# A nanobody at the surface of a LexA family protein

The target is a LexA family protein from Gammaproteobacteria.

Target sequence, possibly a single domain: RTRPSTSCVRAAGLSMINAGINDGAILVVDRSLTARHGSIVVALVDGEFTVKILHTYPELLLMPSNPAYKPIRVNPESLEIWGVVTFALNQFSHVHAR

Starting nanobody (VHH), numbered sequentially along the chain: EVQLVESGGGLVQAGDSLRLSCTASGRTSGLAIAAWFRQAPGKEREFVSVIRLESGSTDYADSVRGRFSISADSAKNTVYLQMNSLKPEDTAVYYCAVNKFDPGPNARPSRMYKHWGQGTQVTVSS

This is the structural model for those sequences.
Amino acid sequence: RTRPSTSCVRAAGLSMINAGINDGAILVVDRSLTARHGSIVVALVDGEFTVKILHTYPELLLMPSNPAYKPIRVNPESLEIWGVVTFALNQFSHVHAR
Amino acid sequence: EVQLVESGGGLVQAGDSLRLSCTASGRTSGLAIAAWFRQAPGKEREFVSVIRLESGSTDYADSVRGRFSISADSAKNTVYLQMNSLKPEDTAVYYCAVNKFDPGPNARPSRMYKHWGQGTQVTVSS
């Protein structure tokens, strides 16, 4: 059951693959939850949306869950938390419309 | 965008009480913490107090613990700082600041706050 503050968005890319979020996954995002250290967030950084793990100490970082990607250093001025990811729905079967 | 407006500052005598208010407007959904900082002339901005808006949990700088009390009224998007037993060394511009994430143990550094008010002057005469 969808809460009033819950939205779905589609993930793109591979930076979160080790957190179980495949390219093209549908993310269930709760915009009323407080983001904390360790939250998987949808964030806006310099005008670009991204899905990452929020780290608040020892320094403020957006962390990938994929060793091929680098952490993103942010400051509060450039960071907007859009919502907290609560679920990911991966598609394992590709269905052609024919 | 979040906009913050402080009020309640003024000139008081040592030993007096004063209550500061900070009202948030604009895109206020998701505010997680609110804090007060202060800056005396020629000094660096220093942490005064923080409140976690969901839990009501608070923390205070040692210099104000037991004299100052932070509280919030989420229905009014307003955070308060009750200042009792004021001393001349409390003289400063008081700033409120908020974030939309909870930095956990990293809540005291001023660099962790995105949204700031303009400040309100508190002057405590001896």
């Amino acid at each position: 059951r969808t809460r009033p503050s819950t939205s779905c968005v589609r993930a793109a890319g591979l930076s979160m693959i080790n957190a179980g979020i495949n390219d093209g996954a549908i993310l269930v995002v709760d915009r009323s939850l407080t983001a904390r250290h360790g939250s998987i967030v949808v964030a806006l950084v310099d005008g670009e949306f991204t899905v990452k793990i929020l780290h608040t100490y020892p320094e403020l970082l957006l962390m990938p869950s994929n060793p091929a990607y680098k952490p993103i250093r942010v400051n509060p001025e450039s960071l907007e938390i859009w919502g907290v990811v609560t679920f990911a729905l991966n598609q394992f079967s590709h269905v052609h419309a024919r | 965008e979040v906009q913050l407006v402080e009020s309640g500052g003024g000139l008081v005598q040592a030993g007096d009480s004063l209550r500061l208010s900070c009202t948030a407007s604009g895109r206020t959904s998701g505010l997680a913490i609110a804090a007060w900082f202060r800056q005396a002339p020629g000094k660096e901005r220093e942490f005064v107090s923080v409140i976690r808006l969901e839990s009501g949990s608070t923390d205070y700088a040692d210099s104000v613990r037991g004299r100052f009390s932070i509280s919030a009224d989420s229905a009014k998007n307003t955070v308060y700082l009750q200042m009792n037993s004021l001393k001349p060394e409390d003289t400063a511009v008081y700033y409120c600041a908020v974030n939309k994430f909870d930095p956990g143990p990293n809540a005291r550094p001023s660099r962790m706050y995105k949204h700031w008010g303009q400040g309100t002057q508190v002057t405590v005469s001896s």

Every structure and binding outcome here comes from computation, and none has been measured.

## CDR3 beside the target's Pro76

In the Arg111Ile and Lys114Tyr variant, the binder's predicted hold on the target is weaker than that of the starting design. Binder Lys114 originally rests against the target's helical Pro76 and Glu77 and hydrogen-bonds to the backbone of Leu79, while binder Arg111 only grazes Pro76. The variant has no reliably modelled pose. Both substitutions remove a positive charge, and their effects cannot be separated here.

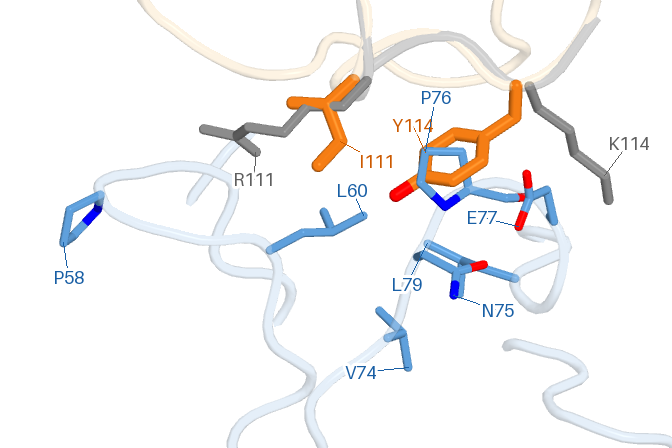
Lys114Tyr and Arg111Ile laid onto the earlier pose near target Pro76, Glu77 and Leu79, with old side chains gray, new ones orange and target residues blue. The close-ups each come from a single predicted structure, whose polar contacts are dashed; the text follows the consensus of the predictions, so the two can differ.

Taken alone, Arg111Ile is predicted to bind far less tightly than the best design so far, which is still the starting one. The docking is again uncertain. The arginine's faint contact with target Pro76 does not explain so large a loss, though its charge or its influence on the loop's shape might.

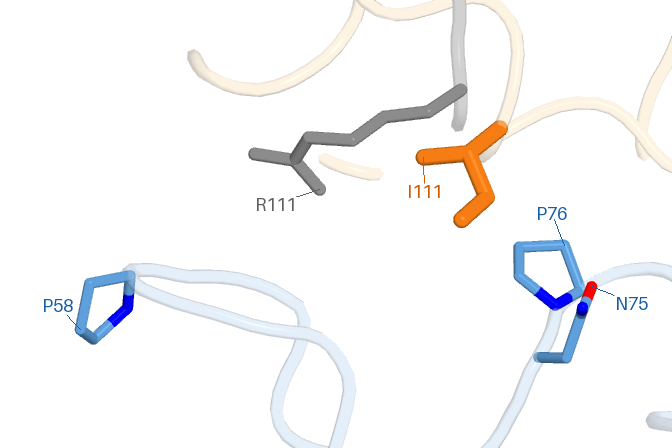
Arg111Ile near target Pro58, Asn75 and Pro76.

## CDR3 against the target's Ala35, Leu54 and Leu60

Benchmarked against the best design so far, the Phe101Val and Pro103Lys variant ranks far lower for predicted binding. Binder Phe101 ordinarily fills a largely nonpolar patch formed by target Ala35, Leu54, Thr56, Leu60 and Ile81, and the backbone of binder Pro103 hydrogen-bonds to Thr56. No dependable pose emerges afterward. Valine offers less surface and lysine lacks proline's rigidity, so either could be responsible.

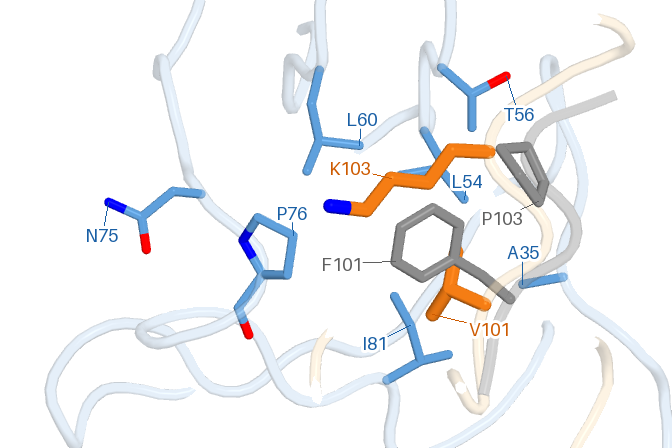
Phe101Val and Pro103Lys laid onto the earlier pose near target Ala35, Leu54, Thr56 and Leu60.

The outcome of Phe101Lys with Asp102Glu is a large loss in predicted engagement. Binder Asp102 normally makes a backbone-to-backbone hydrogen bond with target Ala35 and a salt bridge with Arg36. The variant cannot be placed with confidence. Lysine would bring charge into the nonpolar patch, and the longer glutamate could misalign the salt bridge.

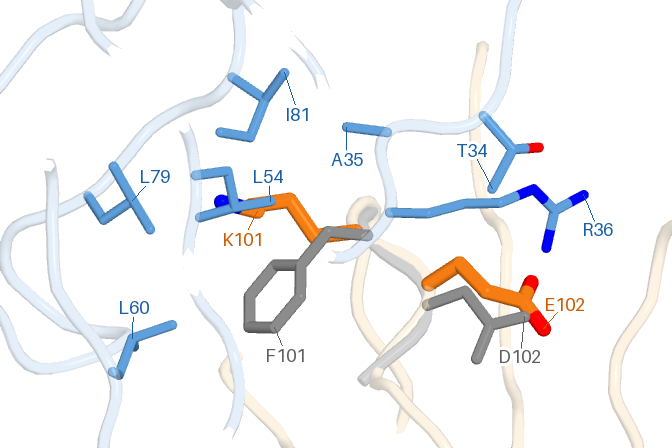
Phe101Lys and Asp102Glu laid onto the earlier pose near target Ala35, Arg36, Leu54 and Leu60.

With Phe101Val by itself, the binder's computed hold is much weaker. The ring's broad packing gives way to an unresolved pose. Since valine is also hydrophobic, the patch appears to need size and shape as well as nonpolar character.

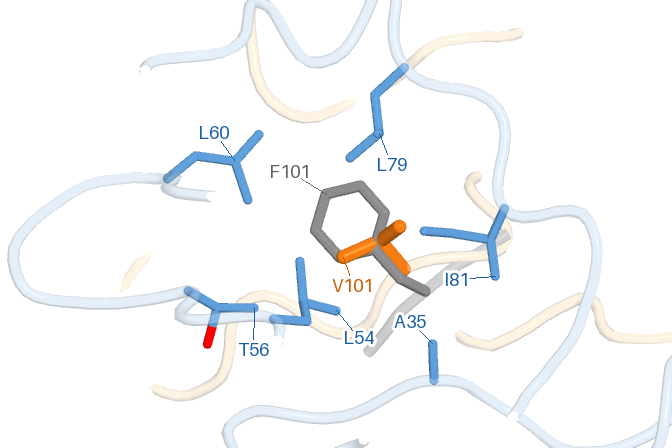
Phe101Val near target Ala35, Leu54, Leu60 and Ile81.

The Phe101Met and Pro103His variant is expected to bind far less tightly than the best design so far. Neither the packing around target Leu54 nor the bond to Thr56 can be traced in a trustworthy pose. Methionine is flexible where phenylalanine is flat and rigid, and histidine frees a backbone that proline restrains, so both may loosen the fit.

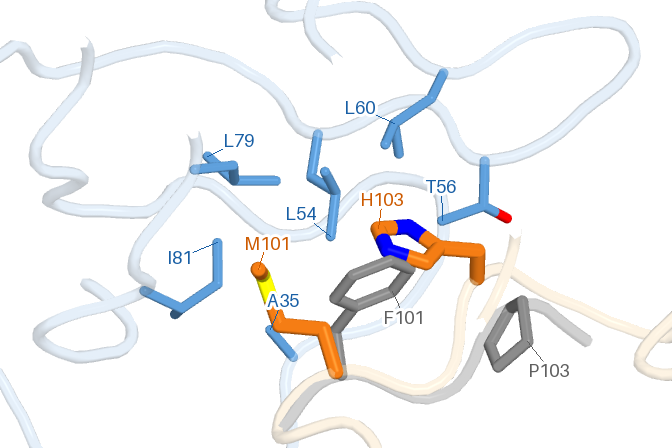
Phe101Met and Pro103His laid onto the earlier pose near target Leu54, Thr56 and Leu60.

Phe101Met paired with Lys114Trp ranks far below the best design so far for predicted binding. The pair alters both the residue in the nonpolar patch and the lysine that bonds to the backbone of target Leu79, leaving the pose uncertain. Bulky tryptophan is probably a poor stand-in for a slender amine, but neither substitution is isolated. The starting design remains the reference.

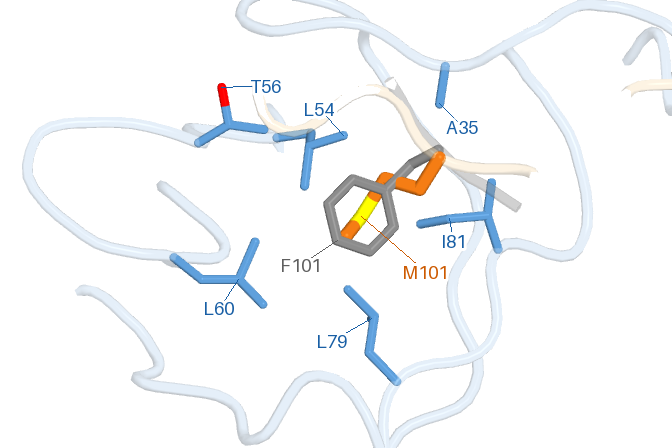
Phe101Met near target Ala35, Leu54, Leu60 and Ile81.

## Binder position 113 at the edge of the interface

Tyr113Arg brings a large loss in predicted engagement. Binder Tyr113, in CDR3, only brushes target Pro76, yet the arginine variant has no settled pose. Direct contacts do not account for this; the aromatic ring may support the binder's own loop.

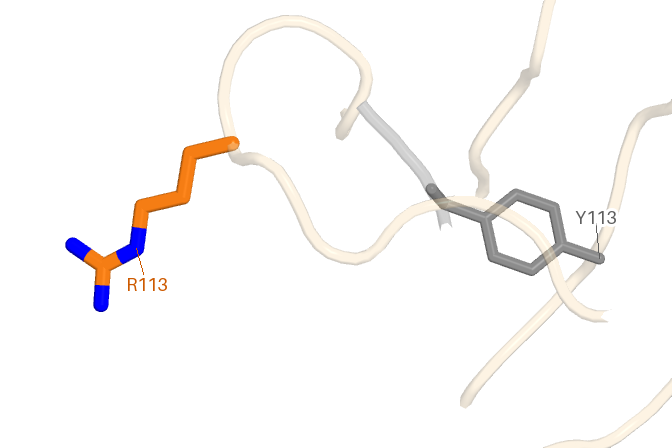
Tyr113Arg laid onto the earlier pose, with no target residue close enough to draw.

In the Tyr113Trp variant, the binder's predicted hold is stronger. Tryptophan also just brushes target Pro76, but contacts shift elsewhere. Binder Lys114 trades its packing against Glu77 for hydrogen bonds to the backbones of Pro76 and Glu77, and binder Ala32 comes to rest against target Thr34. Binder Glu54 loses its hydrogen bond to Thr34 and its salt bridge with Arg36. The larger ring plausibly acts indirectly, by reseating the loops. Tyr113Trp is carried forward.

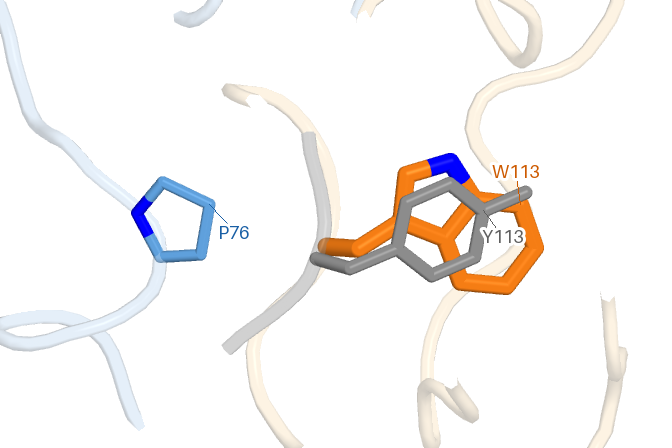
Tyr113Trp beside target Pro76.

## CDR3 along the target's Ala35 and Thr56

The Asp102Arg and Pro103Tyr variant is predicted to bind much less tightly than the best design so far, which now carries Trp113. The original binder residues make backbone hydrogen bonds to target Ala35 and Thr56, whereas their replacements yield no reliable pose. Arginine might be repelled by target Arg36, and losing proline might disturb the backbone's alignment.

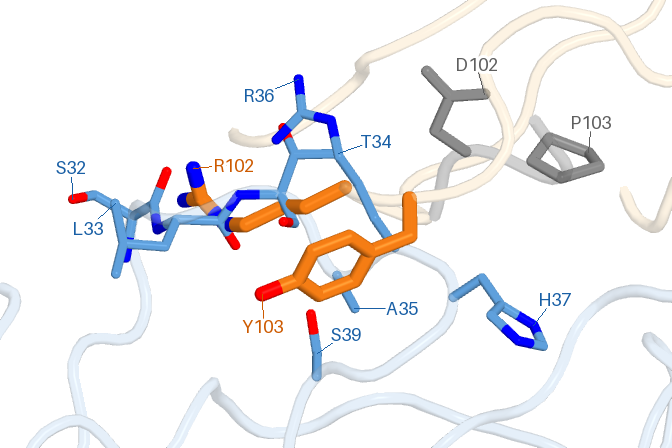
Asp102Arg and Pro103Tyr laid onto the earlier pose near target Thr34, Ala35, Arg36 and His37.

Set against the best design so far, Phe101Ser with Arg111Trp ranks far lower for computed binding. Binder Phe101 here lies against target Ala35, Leu54, Thr56 and Leu60, while Arg111 skims Pro58 and Pro76. The variant's placement is unresolved. Small, polar serine would leave the patch underfilled, although replacing the arginine could also contribute.

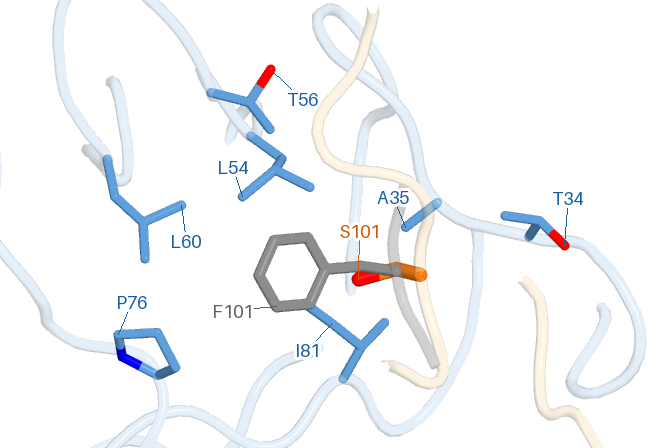
Phe101Ser laid onto the earlier pose near target Ala35, Leu54, Thr56 and Leu60.

The outcome of Phe101Val, now alongside Trp113, is again a large loss in predicted engagement, with no dependable pose. The tryptophan evidently cannot compensate for losing the ring's packing around target Leu54 and Leu60.

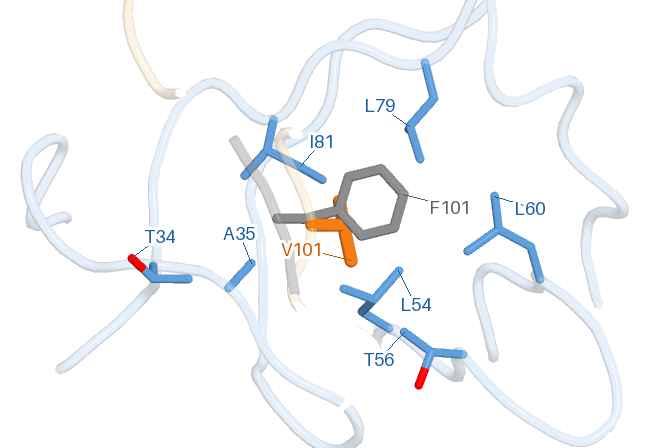
Phe101Val near target Ala35, Leu54, Thr56 and Leu60.

## The target's loop from Arg31 to Arg36

In the Ala32Gly and Glu54Asp variant, the binder's predicted hold is much stronger. In CDR1, Gly32 replaces alanine's packing against target Thr34 with a backbone hydrogen bond. In CDR2, Asp54 forms a salt bridge with target Arg36, where the glutamate no longer had a steady partner.

Further hydrogen bonds join binder Ser29 to the backbone of target Arg31, the backbone of binder Gly30 to Thr34, and the backbone of binder Lys100 to that of Ala35. Binder Asn106 stops packing against target Tyr57. Removing a methyl group may let CDR1 lie closer, and the shorter acid may be better positioned, but the credit belongs to the pair. Both are kept.

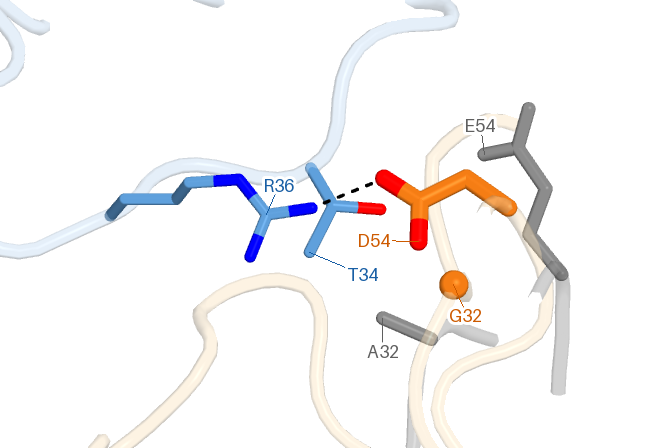
Ala32Gly and Glu54Asp near target Thr34 and Arg36.

## The target's strand from Leu79 to Trp82

Taken alone, Lys100His is expected to bind more tightly than the best design so far. This CDR3 position keeps its backbone bond with target Ala35 but gives up its packing against Ile81. Meanwhile binder Arg27, in CDR1, gains hydrogen bonds to the backbones of target Ile81 and Trp82 and packs against Trp82. The shorter, mostly neutral histidine may make room for the arginine or relieve repulsion between positive charges. His100 is carried forward.

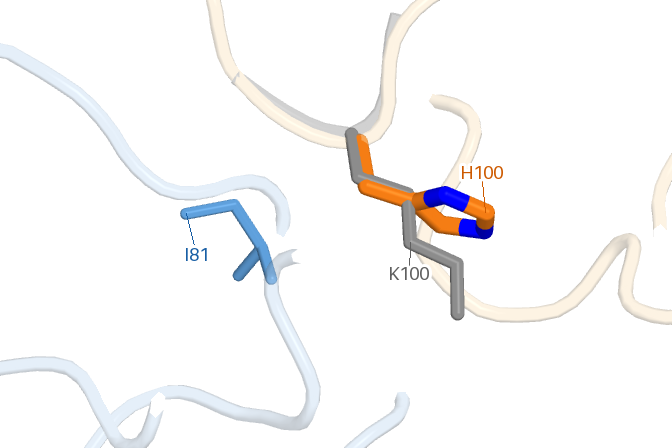
Lys100His beside target Ile81.

Benchmarked against that updated design, Lys114Ile ranks lower for predicted binding. Binder Lys114 donates hydrogen bonds to the backbones of target Pro76, Glu77 and Leu79, whereas isoleucine can only pack against Pro76 and Leu79. Binder Met112 gains contact with target Thr56, but Ser29 loses its bond to target Arg31, and Phe101 its contact with Pro76. The exposed carbonyls around this short helix seem better served by an amine than by added nonpolar surface.

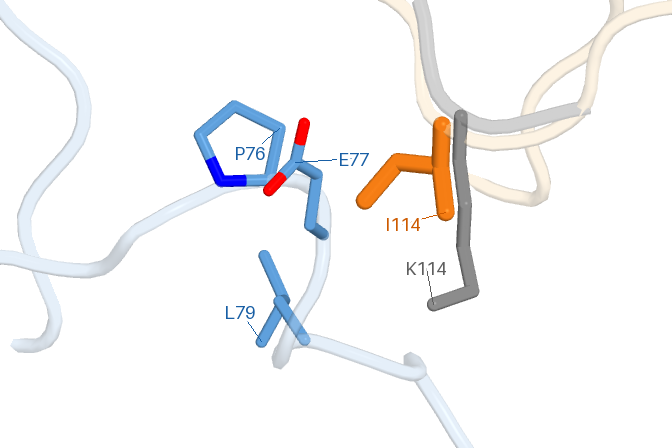
Lys114Ile near target Pro76, Glu77 and Leu79.

## CDR1 beside the target's Ser32 and Thr34

Gly30Asp with Pro105Val causes a large loss in predicted engagement. Binder Asp30 keeps the backbone bond to target Thr34 and adds packing against Ser32, while Val105, in CDR3, rests on target Tyr57 as proline did. However, binder Arg27 loses its bond and packing with Trp82, and Ser29 its bond to target Arg31. A side chain at position 30 may displace CDR1, though the lost proline could matter too.

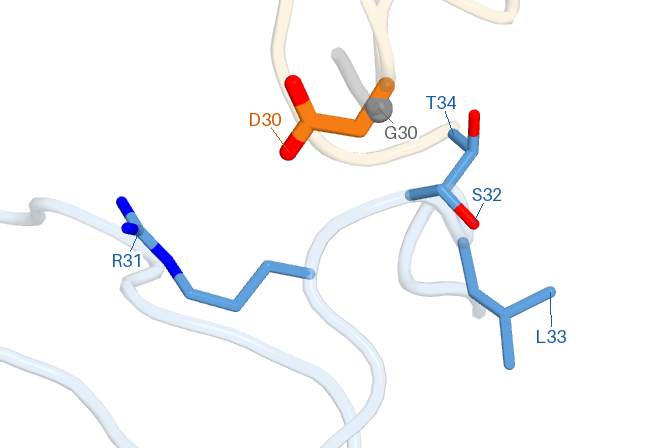
Gly30Asp near target Arg31, Ser32, Leu33 and Thr34.

In the Leu31Lys variant, the binder's computed hold is far weaker. Binder Leu31 hardly reaches target Thr34, and the lysine packs against target Ser32 instead. Binder Arg27 loses its contacts with both Ile81 and Trp82. The leucine may therefore help to shape CDR1, a role for which a charged side chain is poorly suited.

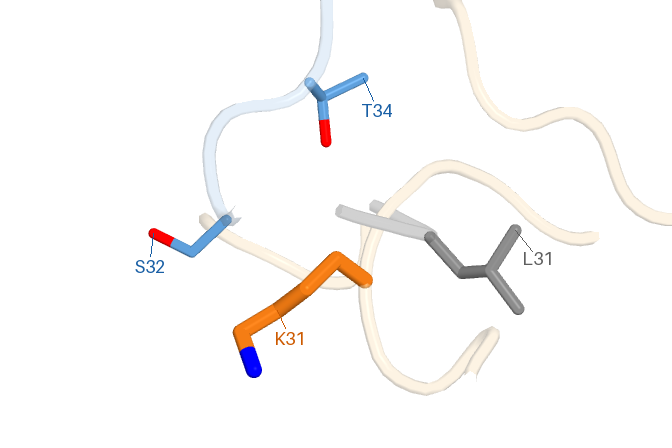
Leu31Lys near target Ser32 and Thr34.

On its own, Gly30Asn is predicted to bind less tightly than the best design so far. Like aspartate, asparagine retains the backbone bond to target Thr34 and packs against Ser32, while binder Arg27 stops packing on Trp82 and Ser29 loses its bond to target Arg31. Since a neutral residue causes a similar disturbance, glycine's small size or backbone freedom is probably what matters.

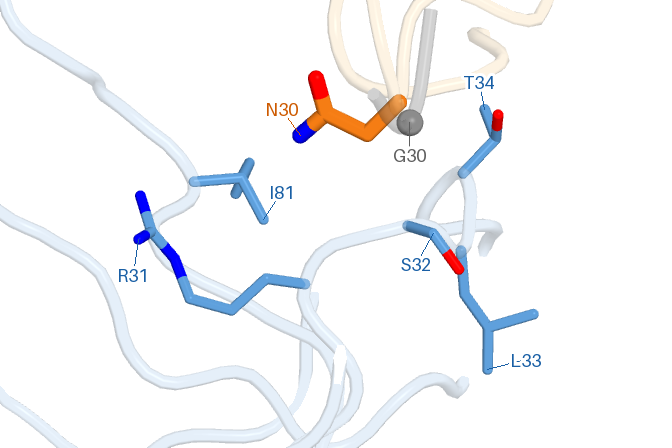
Gly30Asn near target Arg31, Ser32, Thr34 and Ile81.

## The interface edge near the target's Pro76

Compared with the best design so far, the reversal Trp113Tyr ranks far lower for predicted binding. Tryptophan's light touch on target Pro76 gives way to no steady contact. Elsewhere, binder Gly32 loses its bond to target Thr34, Phe101 its packing on Pro76, and Asn106 its bond to the backbone of Thr56. These scattered losses support the inference that tryptophan organizes the binding loops.

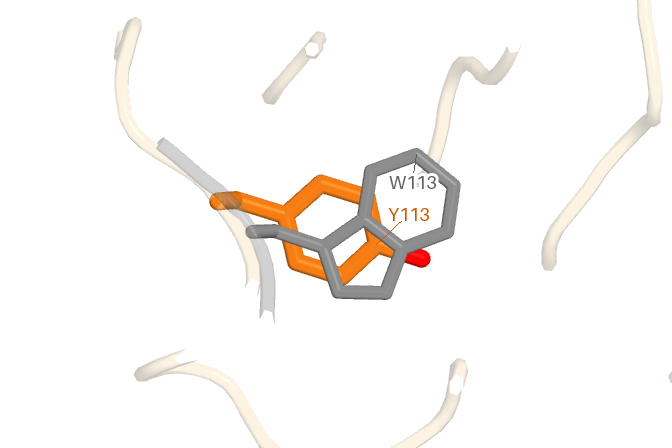
Trp113Tyr, with no target residue close enough to draw.

## The interface as a whole

The best design overall carries Ala32Gly, Glu54Asp, Lys100His and Tyr113Trp. It ranks far above the starting design for predicted binding, and its interface is modelled with confidence.

Final sequence: EVQLVESGGGLVQAGDSLRLSCTASGRTSGLGIAAWFRQAPGKEREFVSVIRLDSGSTDYADSVRGRFSISADSAKNTVYLQMNSLKPEDTAVYYCAVNHFDPGPNARPSRMWKHWGQGTQVTVSS

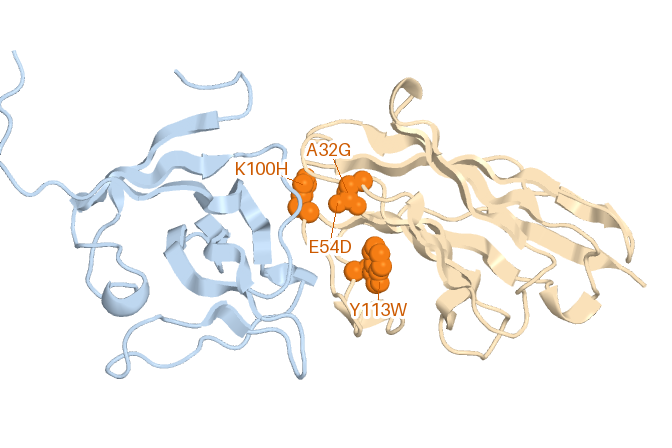
The final complex, with the target pale blue, the binder pale orange and the side chains that differ from the start as orange spheres.

The predictions favor a large aromatic side chain, binder Phe101, in the patch around target Ala35, Leu54, Leu60 and Ile81, with Met112 also covering Leu60. Around this center, the target mostly offers backbone hydrogen-bond partners. Binder Lys114 supplies an amine to Pro76, Glu77 and Leu79, and Arg27 reaches Ile81 and Trp82, an arrangement favored by histidine at binder position 100.

Close backbone approach is also favored. Binder Gly30 and Gly32 bond to target Thr34, while His100 and Asp102 pair with Ala35. Binder Pro103 and Asn106 bond to target Thr56, and Pro105 rests on Tyr57. Asp54 arrives together with Gly32, but its salt bridge is not among the final contacts, so its own value is uncertain.

The predictions argue against shrinking binder Phe101, trading Lys114 for a nonpolar residue or adding a side chain at position 30. They also favor keeping binder Leu31, Arg111 and Trp113, which hardly touch the target but appear to support the residues that do.